A helical minibinder against a Flavobacteriaceae DM13 domain-containing protein

The starting design was a 65-residue minibinder that laid two helices across loops and a strand of its target, a DM13 domain-containing protein from Flavobacteriaceae. All structures and binding outcomes described here were computed, and none was measured.

Target sequence: MKNALKFIVILTTVLFVGCSSDDSTTENDDAVFNSLQANPAPEPRNCESTSPLVGQSSELRFSAIYGISGTVTIVSDCEIEISDFFYNGQGPNISVYAGIDGDFEGGVNMSEPIQGRVFQGETLNLFLPEGASFNDFNSISIWCFEFDVDFSSAFFE

Starting design: QELEEEIEKEKKRYKKQFKKELLEIQELADSSSSNSEAEEALKKFLKKYEKFRKKIKKLQRKLKQ

Structure prediction before any mutation:
């Protein structure tokens, strides 16, 4: 009990007390941030267009706090286009995910991390990872993979 | 070894707490006609999270010495 409680208190104290000492260590931020941002985009690939979802478009739900809007189009069994994409860049570790019926925790990544980048009506072309298909997936999210939180989503029927 | 497990347990606990706080901020944004309060809360949240990340990184490096 004594050593375990001492450990827990020390960890908690370090987290609170470090507010004044963290300001002196800027190089370490980049290294930690990069290792936690390792969420690589799938390689582009050519797929068939067998899914009934191919050719459908759906709007990303507007989000004022994140400045998110855009139109998602299913281009093939493995590719989407996001057109007129807006995003203010806020949030930790954000990528575009595909899910099944809005389940993005069980979903798959489609993009490199996009947090910190401001999008002002850009077009993105993104791919499902190898082995995944819009015959199975039917939802797209601007997804916070750090906390498993949906920032905005579009659904296809 | 044992300290590494305690750090990972603390990371998991704080991630759960941060997730809850972030969802509350999103609910505030959805329930208000003005987003200024929610925007301020989001900025404070992100700063708090970044400070936490820096501290965890610092502890992990000390363990690898």
């Amino acid at each position: 009990m004594k050593n375990a409680l001492k450990f827990i208190v020390i960890l908690t104290t370090v987290l609170f007390v470090g507010c004044s000492s963290d300001d002196s260590t800027t190089e370490n931020d980049d290294a930690v941030f990069n290792s936690l941002q390792a969420n690589p985009a799938p390689e582009p690939r050519n797929c068939e267009s067998t899914s009934p979802l191919v050719g459908q478009s759906s709007e990303l739900r507007f989000s004022a706090i994140y400045g998110i809007s855009g139109t998602v189009t299913i281009v093939s069994d493995c590719e989407i286009e996001i057109s007129d994409f807006f995003y203010n860049g806020q949030g930790p570790n954000i990528s575009v995910y595909a899910g099944i019926d809005g389940d993005f925790e069980g979903g798959v990544n489609m993009s490199e991390p996009i947090q910190g980048r401001v999008f002002q009506g850009e077009t993105l072309n993104l791919f499902l990872p190898e082995g995944a298909s819009f015959n199975d997936f039917n939802s797209i999210s601007i997804w916070c993979f750090e906390f498993d939180v949906d920032f905005s989503s579009a659904f296809f029927e | 070894q044992e300290l590494e497990e305690e750090i990972e347990k603390e990371k998991k606990r704080y991630k759960k707490q941060f997730k809850k706080e972030l969802l509350e901020i999103q609910e505030l944004a959805d329930s208000s006609s003005s987003n200024s309060e929610a925007e301020e809360a989001l900025k404070k949240f992100l700063k708090k999270y970044e400070k936490f990340r820096k501290k965890i990184k610092k502890l992990q490096r000390k363990l690898k010495q």

Target residues are labelled as such, and all others belong to the binder. On helix 1, K15, F18 and K19 lay against target F147, and K19 also formed a salt bridge with target E105. L22 met target V149 and F151, and Q26 hydrogen-bonded to target Y66. On helix 2, L42 rested on target I65, Y66 and Q90, while Y49 contacted target P92, E146 and F147. Each mutant was made from, and compared with, the best design so far, called the baseline.

1. A38S/L42P/K51Q/K55R was predicted to bind far worse than the starting design. No reliable pose emerged, so its contacts were unknown. L42P removed the leucine covering target I65, Y66 and Q90 and put a proline, which lacks a backbone hydrogen-bond donor, inside helix 2. It was the likeliest cause, although it was not separated from the other changes.

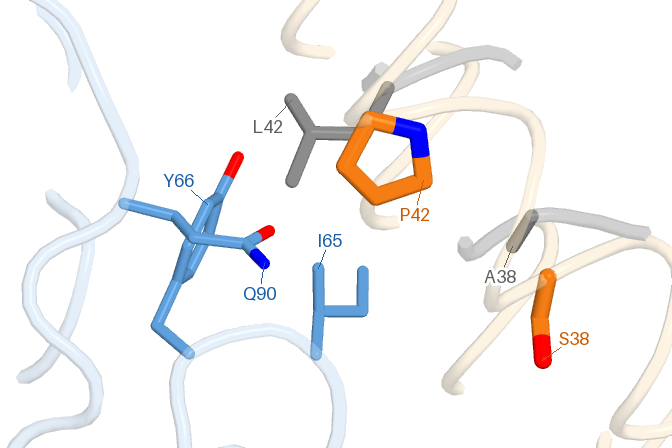
L42P and A38S are shown with target I65, Y66 and Q90, with old side chains gray, new ones orange and target residues blue. The close-ups each come from a single predicted structure, whose polar contacts are dashed; the discussion ignores those that don't recur across predictions.

2. K15R/K19L/E50D/R61E was predicted to bind worse. R15 added a salt bridge to target D148, but L19 kept only the lysine's contact with target F147, giving up the bridge to target E105 and a hydrogen bond to the target D148 backbone. The binder shifted, and L22 left target V149 and F151. These losses may have outweighed the gains, which included new salt bridges from helix 2.

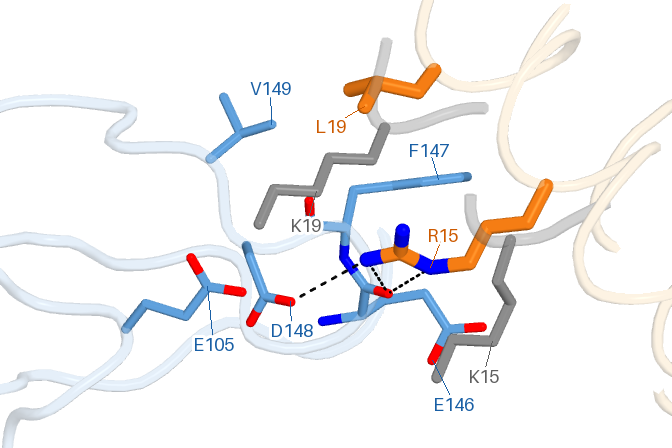
K15R and K19L are shown with target E105, F147, D148 and V149.

3. The mutant F18V/Y49F/R53K/L59M was predicted to bind far worse. V18 still reached target F147, and F49 retained the tyrosine's packing but, lacking a hydroxyl, lost its hydrogen bond to target E146. In the altered pose, Q26 also lost its hydrogen bond to target Y66, and L22 parted from target F151. The missing polar contacts plausibly contributed.

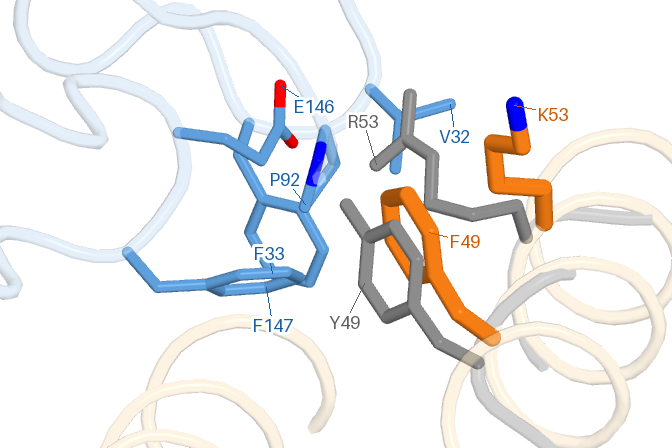
Y49F and R53K appear with target V32, F33, E146 and F147, the old binder overlaid on the new pose.

4. With K15S/L22W/L42I/K54I, the design was predicted to bind far worse, and it could not be placed with confidence. Serine was probably too short to replace K15 against target E146 and F147, while tryptophan may have crowded the site of L22 at target V149 and F151. Isoleucine, which branches close to the backbone, also changed the shape of position 42.

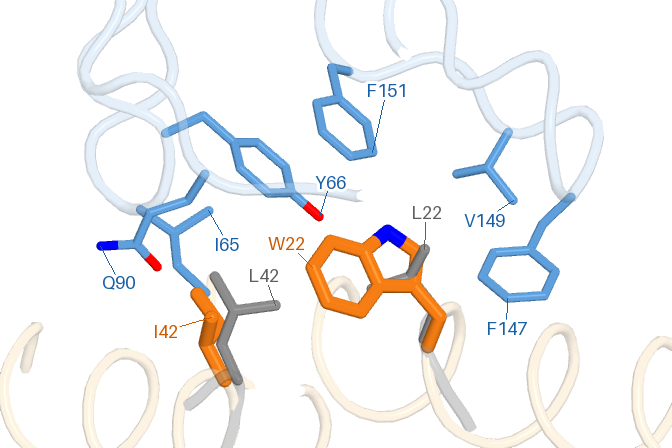
L22W and L42I, laid onto the earlier pose, appear with target I65, Y66, V149 and F151.

5. A38I/E50A/K55L/R61K was predicted to bind worse. I38 made fuller contact with target I65 and A50 met target D29 and F33, whereas L55 lost the lysine's contact with target D22. As the binder moved, K19 separated from target E105, L22 from target V149 and Y49 from target P92. The added peripheral packing apparently did not make up for these central losses.

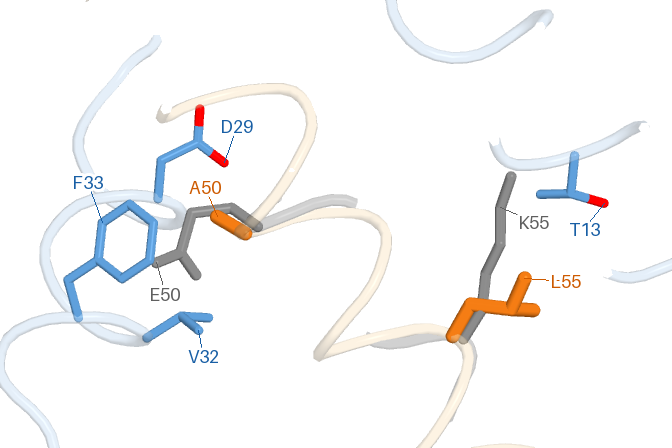
K55L and E50A appear with target D29, V32 and F33, the old binder overlaid on the new pose.

6. Y14D/N35I/L46Q/F52W was predicted to bind about as well as the baseline and was not kept. Positions 14 and 52 lost their contacts with target L15, and Q46 no longer covered target G91 and P92. Meanwhile, I35 settled on target A64 and I65, and F45 reached target P92. This new nonpolar packing may have offset the losses.

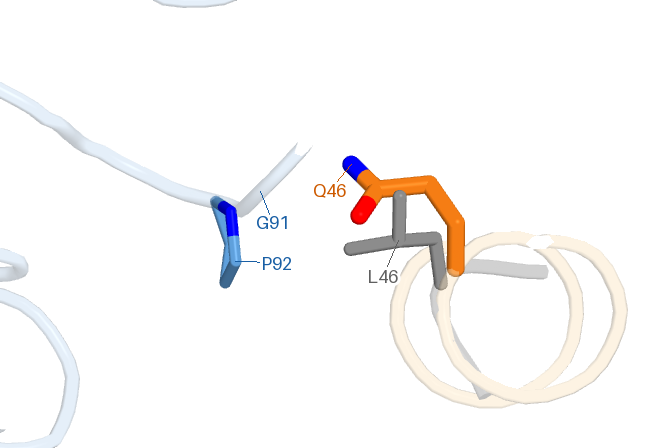
L46Q appears with target G91 and P92, the old binder overlaid on the new pose.

7. The combination K15L/Q26M/L46S/K57Q was predicted to bind worse. M26 spread over target Y66, V149 and F151 but lost the hydrogen bond to that tyrosine. L15 gave up the bond to the target E146 backbone, S46 withdrew from target G91 and P92, and Q57 left target V32. Broader packing at position 26 seemed insufficient compensation.

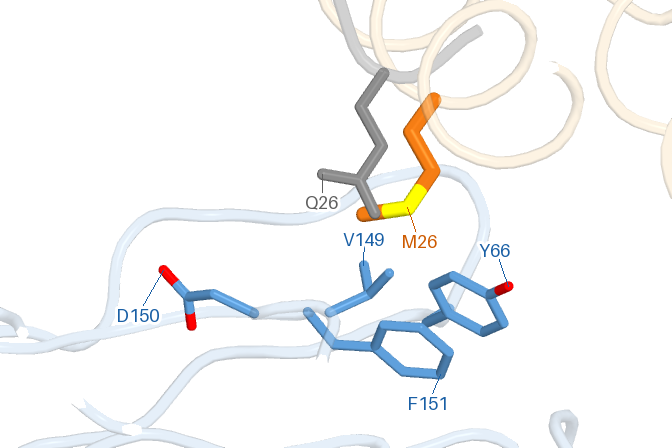
Q26M is shown with target Y66, V149, D150 and F151.

8. I25A/K54I/K55E/K58I was predicted to bind far worse. Of the replaced residues, only K55 had made a substantial contact, with target D22, and this disappeared. The pose moved, costing K19 its bridge to target E105, L22 its contact with target V149 and Y49 its contact with target P92. Local contacts explained little, but removing positive charge near an acidic stretch of the target may have mattered.

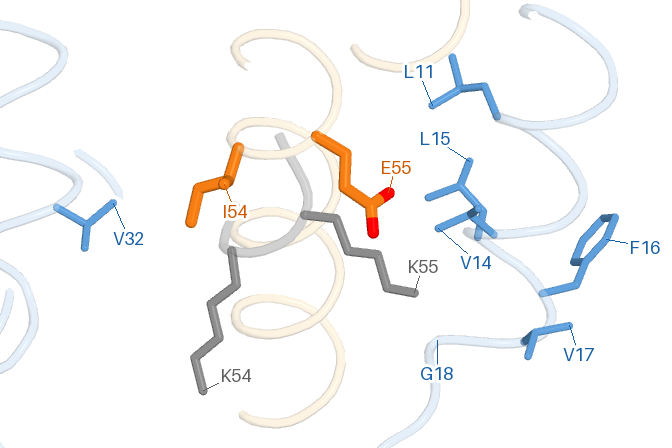
K55E and K54I are shown with target L11, L15, V17 and V32.

9. The mutant K15Y/L22Y/Y49L/K57W was predicted to bind far worse and yielded no dependable pose. It replaced both K15 and Y49, which had hydrogen-bonded to target E146 and flanked target F147, and put a larger ring where L22 had met target V149 and F151. With so much of the interface altered, no single change could be blamed.

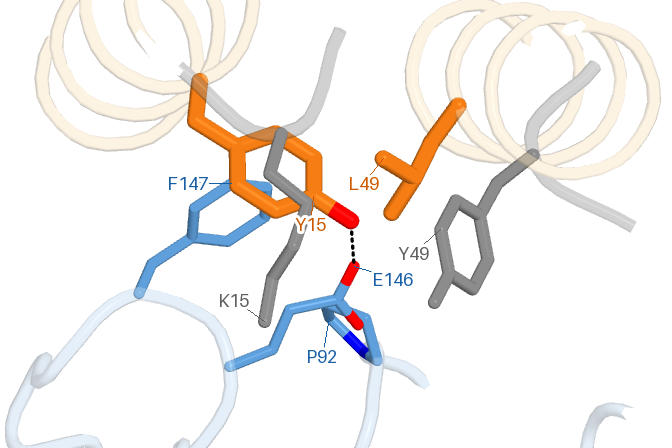
Y49L and K15Y are shown with target P92, E146 and F147.

10. Y14F/I25V/Q26M/A38V was predicted to bind far worse. M26 again traded the hydrogen bond to target Y66 for wider packing, V38 leaned on target I65, and position 14 left target L15. In the shifted complex, L42 lost target Q90 and L46 lost target P92. The result fitted a preference for a polar residue at position 26, though the contacts did not explain its size.

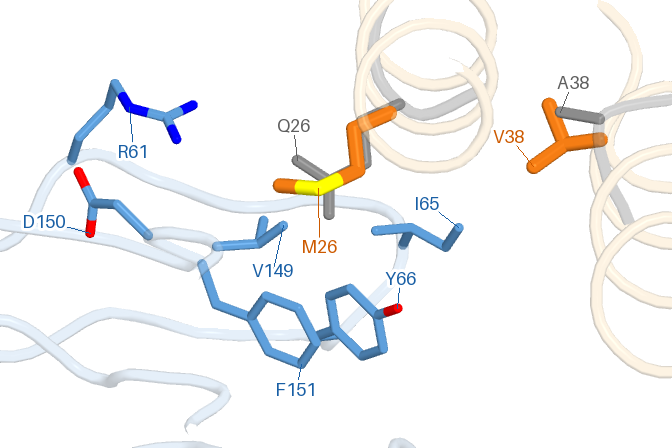
Q26M and A38V appear with target I65, Y66, V149 and F151, the old binder overlaid on the new pose.

11. Carrying L23F/N35D/L42V/I56A, the binder was predicted to bind far worse, and its placement was uncertain. F23 enlarged a side chain that had touched target V149, D35 put a charge near target A64, and V42 shortened the residue that had covered target I65 and Y66. Proline, isoleucine and valine at position 42 had now all accompanied an unresolved pose, suggesting that leucine suited this site.

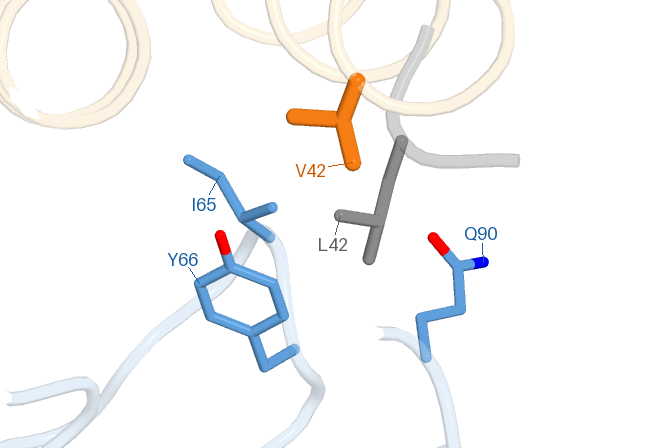
L42V is shown with target I65, Y66 and Q90.

12. Q26N/S34D/N35M/R53K was predicted to bind better and became the baseline, with all four changes carried forward. The shorter amide of N26 preserved the hydrogen bond to target Y66. Where N35 had only grazed target A64, M35 lay against target A64 and I65. K53 closed on target V32, L22 gained target F147, and D34 in the loop made no lasting contact. Adding nonpolar packing while keeping the hydrogen bond was a plausible explanation, although no change was tested alone.

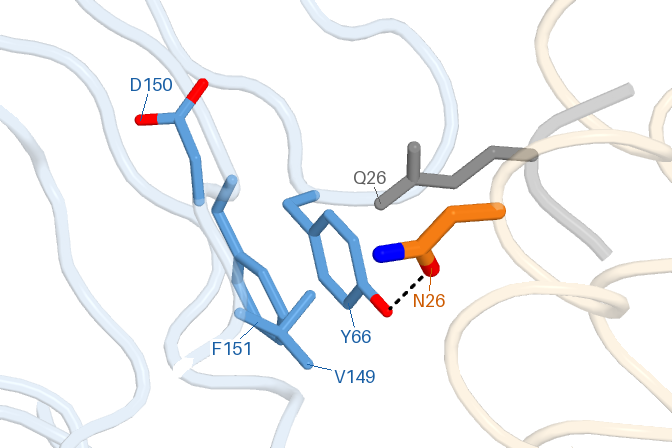
Q26N is shown with target Y66, V149, D150 and F151.

13. E21Y/K48Q/Y49N/K53R was predicted to bind much like the new baseline, which was retained. N49 lost the tyrosine's contacts with target P92 and N93 but still hydrogen-bonded to target E146 and touched target F147. K11, K15 and F18 moved off target F33. R53 met that ring and formed a salt bridge with target E146, and F45 reached target P92, perhaps compensating for the smaller residue at position 49.

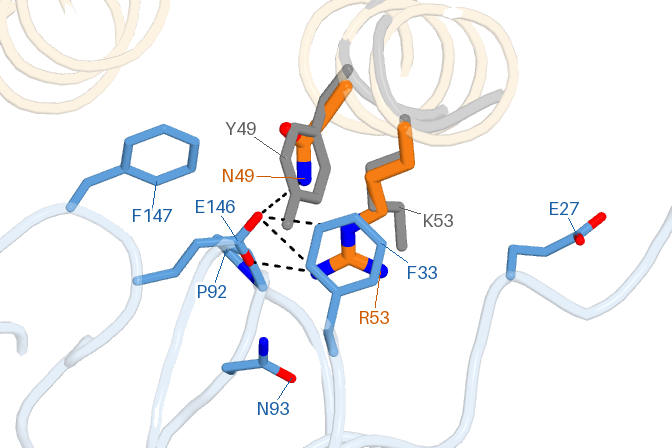
Y49N and K53R appear with target F33, P92, E146 and F147, the old binder overlaid on the new pose.

14. The mutant F18Y/E21G/A29P/K53R was predicted to bind far worse, with no trustworthy model of the complex. F18 had contacted target F33 and F147, and A29 had rested on target I65. The added hydroxyl may have suited that aromatic patch poorly, and a glycine and a proline together may have destabilized helix 1.

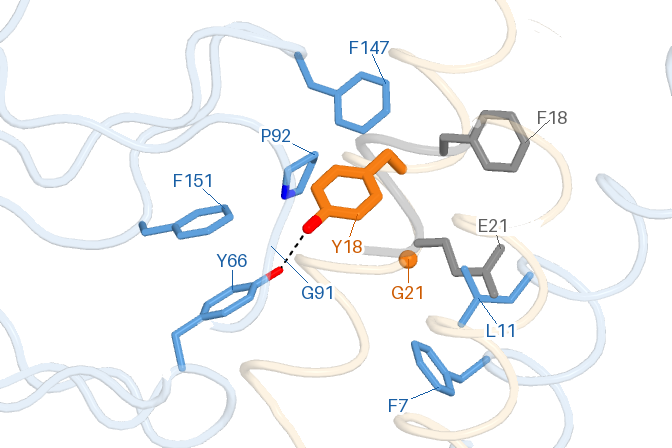
F18Y and E21G are shown with target Y66, P92, F147 and F151.

15. For K11Q/Q17S/K54R/K57A, predicted binding was essentially unchanged, and the baseline stood. Q11 lost the lysine's hydrogen bond to the target V32 backbone, and A57 lost a salt bridge to target D30. Positions 11, 15 and 18 all left target F33, and K15 no longer paired with target D148. These contacts therefore appeared dispensable in this setting.

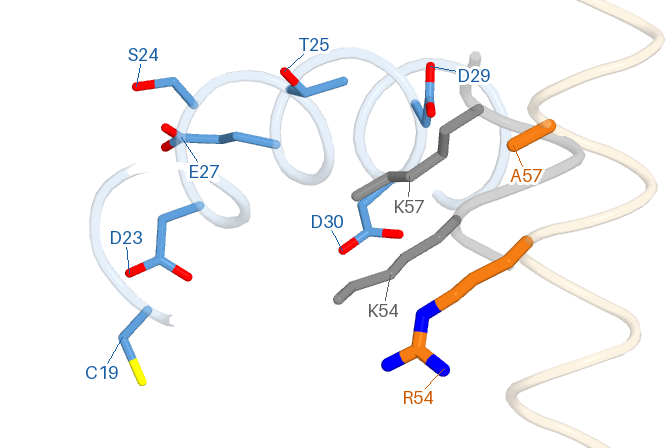
K57A and K54R are shown with target D23, E27, D29 and D30.

16. E21F/L22V/K58R/R61E was predicted to bind far worse. V22 touched the same target residues as the leucine, F147, V149 and F151, and the other changed positions stayed off the interface. Helix 1 lost contacts with target F33, but mutants 13 and 15 had tolerated that, so the contacts did not account for the drop. Valine's shorter reach and lower helix propensity were possible causes.

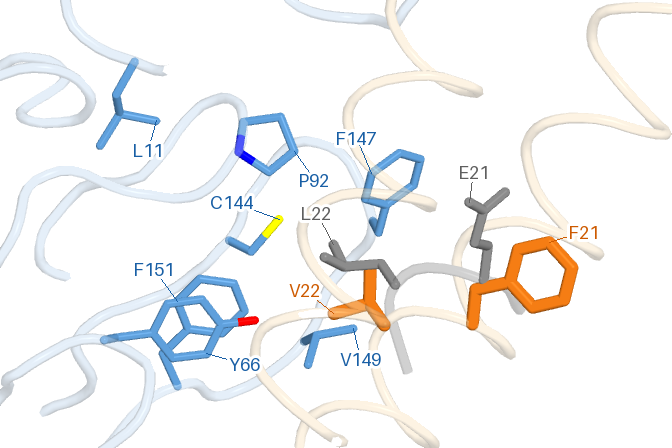
L22V and E21F are shown with target P92, F147, V149 and F151.

17. The mutant E2P/F18G/S36E/A41V was predicted to bind better, and its four changes entered the baseline. P2, E36 and V41 made no persistent target contact. G18 only brushed target F147, whereas the phenylalanine had covered target F33 and F147. Y14 now lay against both rings and K11 gained packing on target V32, while K19 lost its packing on target F147 and V149. Removing the large side chain may have made room for Y14, but the gain could not be assigned to one change.

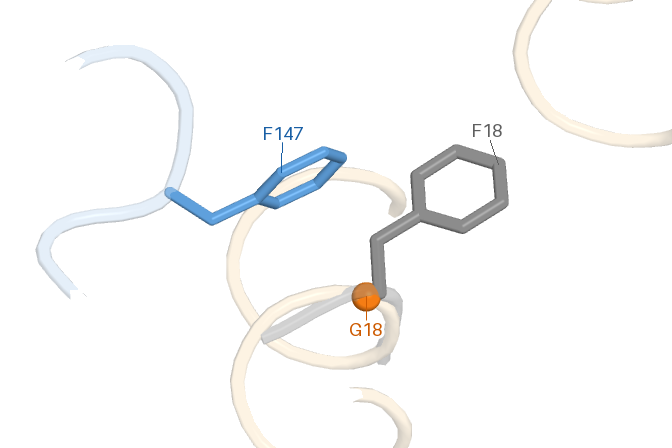
F18G appears with target F147, the old binder overlaid on the new pose.

18. D30P/F52D/K53R/I56V was predicted to bind far worse. The binder's D30 had formed a salt bridge with target R61, and K53 another with target D30, and both were lost. D52 abandoned the phenylalanine's contact with target F33 and added negative charge near an acidic loop, while V56 still reached target V32. Y49 also lost its hydrogen bond to target E146. Poorer charge matching, lost packing and a proline in helix 1 could each have contributed.

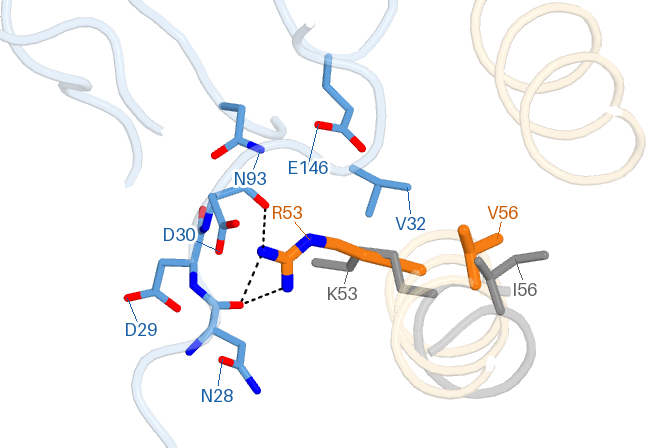
K53R and I56V are shown with target D29, D30, V32 and E146.

19. With E39F/F45L/Y49N/Q60I, the design was predicted to bind far worse. L45 no longer reached target F147, and N49 only skimmed target P92 and E146, without the tyrosine's hydrogen bonds. New contacts from F39 to target I65 and from I60 to target V32 and F33 apparently did not compensate. Y49N had been tolerated in mutant 13 alongside F45 and R53, suggesting that asparagine there depended on such support.

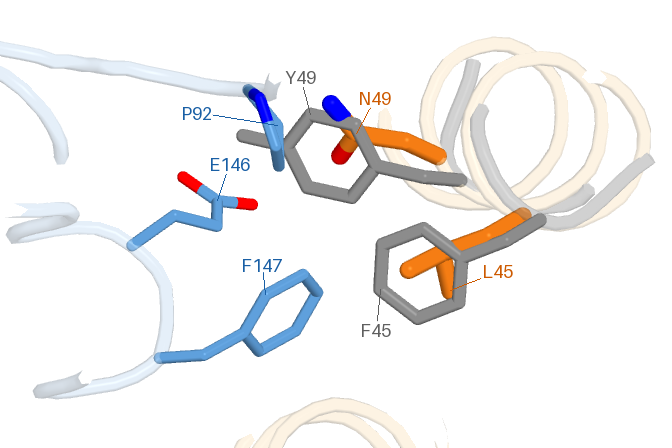
Y49N and F45L appear with target P92, E146 and F147, the old binder overlaid on the new pose.

The best design overall was mutant 17, which combined Q26N/S34D/N35M/R53K with E2P/F18G/S36E/A41V. It was predicted to bind better than the starting design, and its interface was modelled with confidence.

Final design: QPLEEEIEKEKKRYKKQGKKELLEINELADSSSDMEEAEEVLKKFLKKYEKFKKKIKKLQRKLKQ

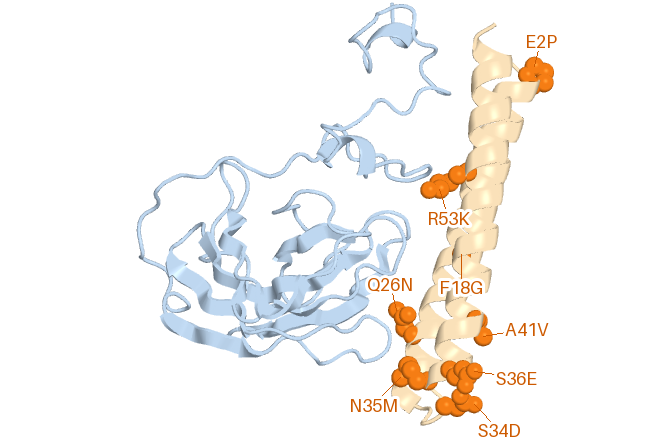
The final complex is shown with the target pale blue, the binder pale orange and side chains that differ from the start as orange spheres.

Because changes always came in groups, the preferences at single positions remained inferences. The predictions favored a nonpolar center, with Y14, F45 and Y49 around target F147, L22 against target P92, F147, V149 and F151, and L42 on target I65 and Y66. Every mutant that replaced either leucine was predicted to bind far worse. A nonpolar residue at position 35 appeared to suit target A64 and I65, whereas position 18 did not need a large side chain.

Around this center, the predictions favored an amide at position 26 to hydrogen-bond with target Y66, along with complementary charges: K15 near target D148, K19 near target E105, K53 near target D30, and the binder's D30 near target R61. They disfavored prolines in the contacting parts of the helices, although one near the N terminus was tolerated. They also went against removing the rings at positions 45 and 49 together, stripping several lysines from helix 2, and adding peripheral hydrophobic contacts at the expense of central hydrogen bonds and salt bridges.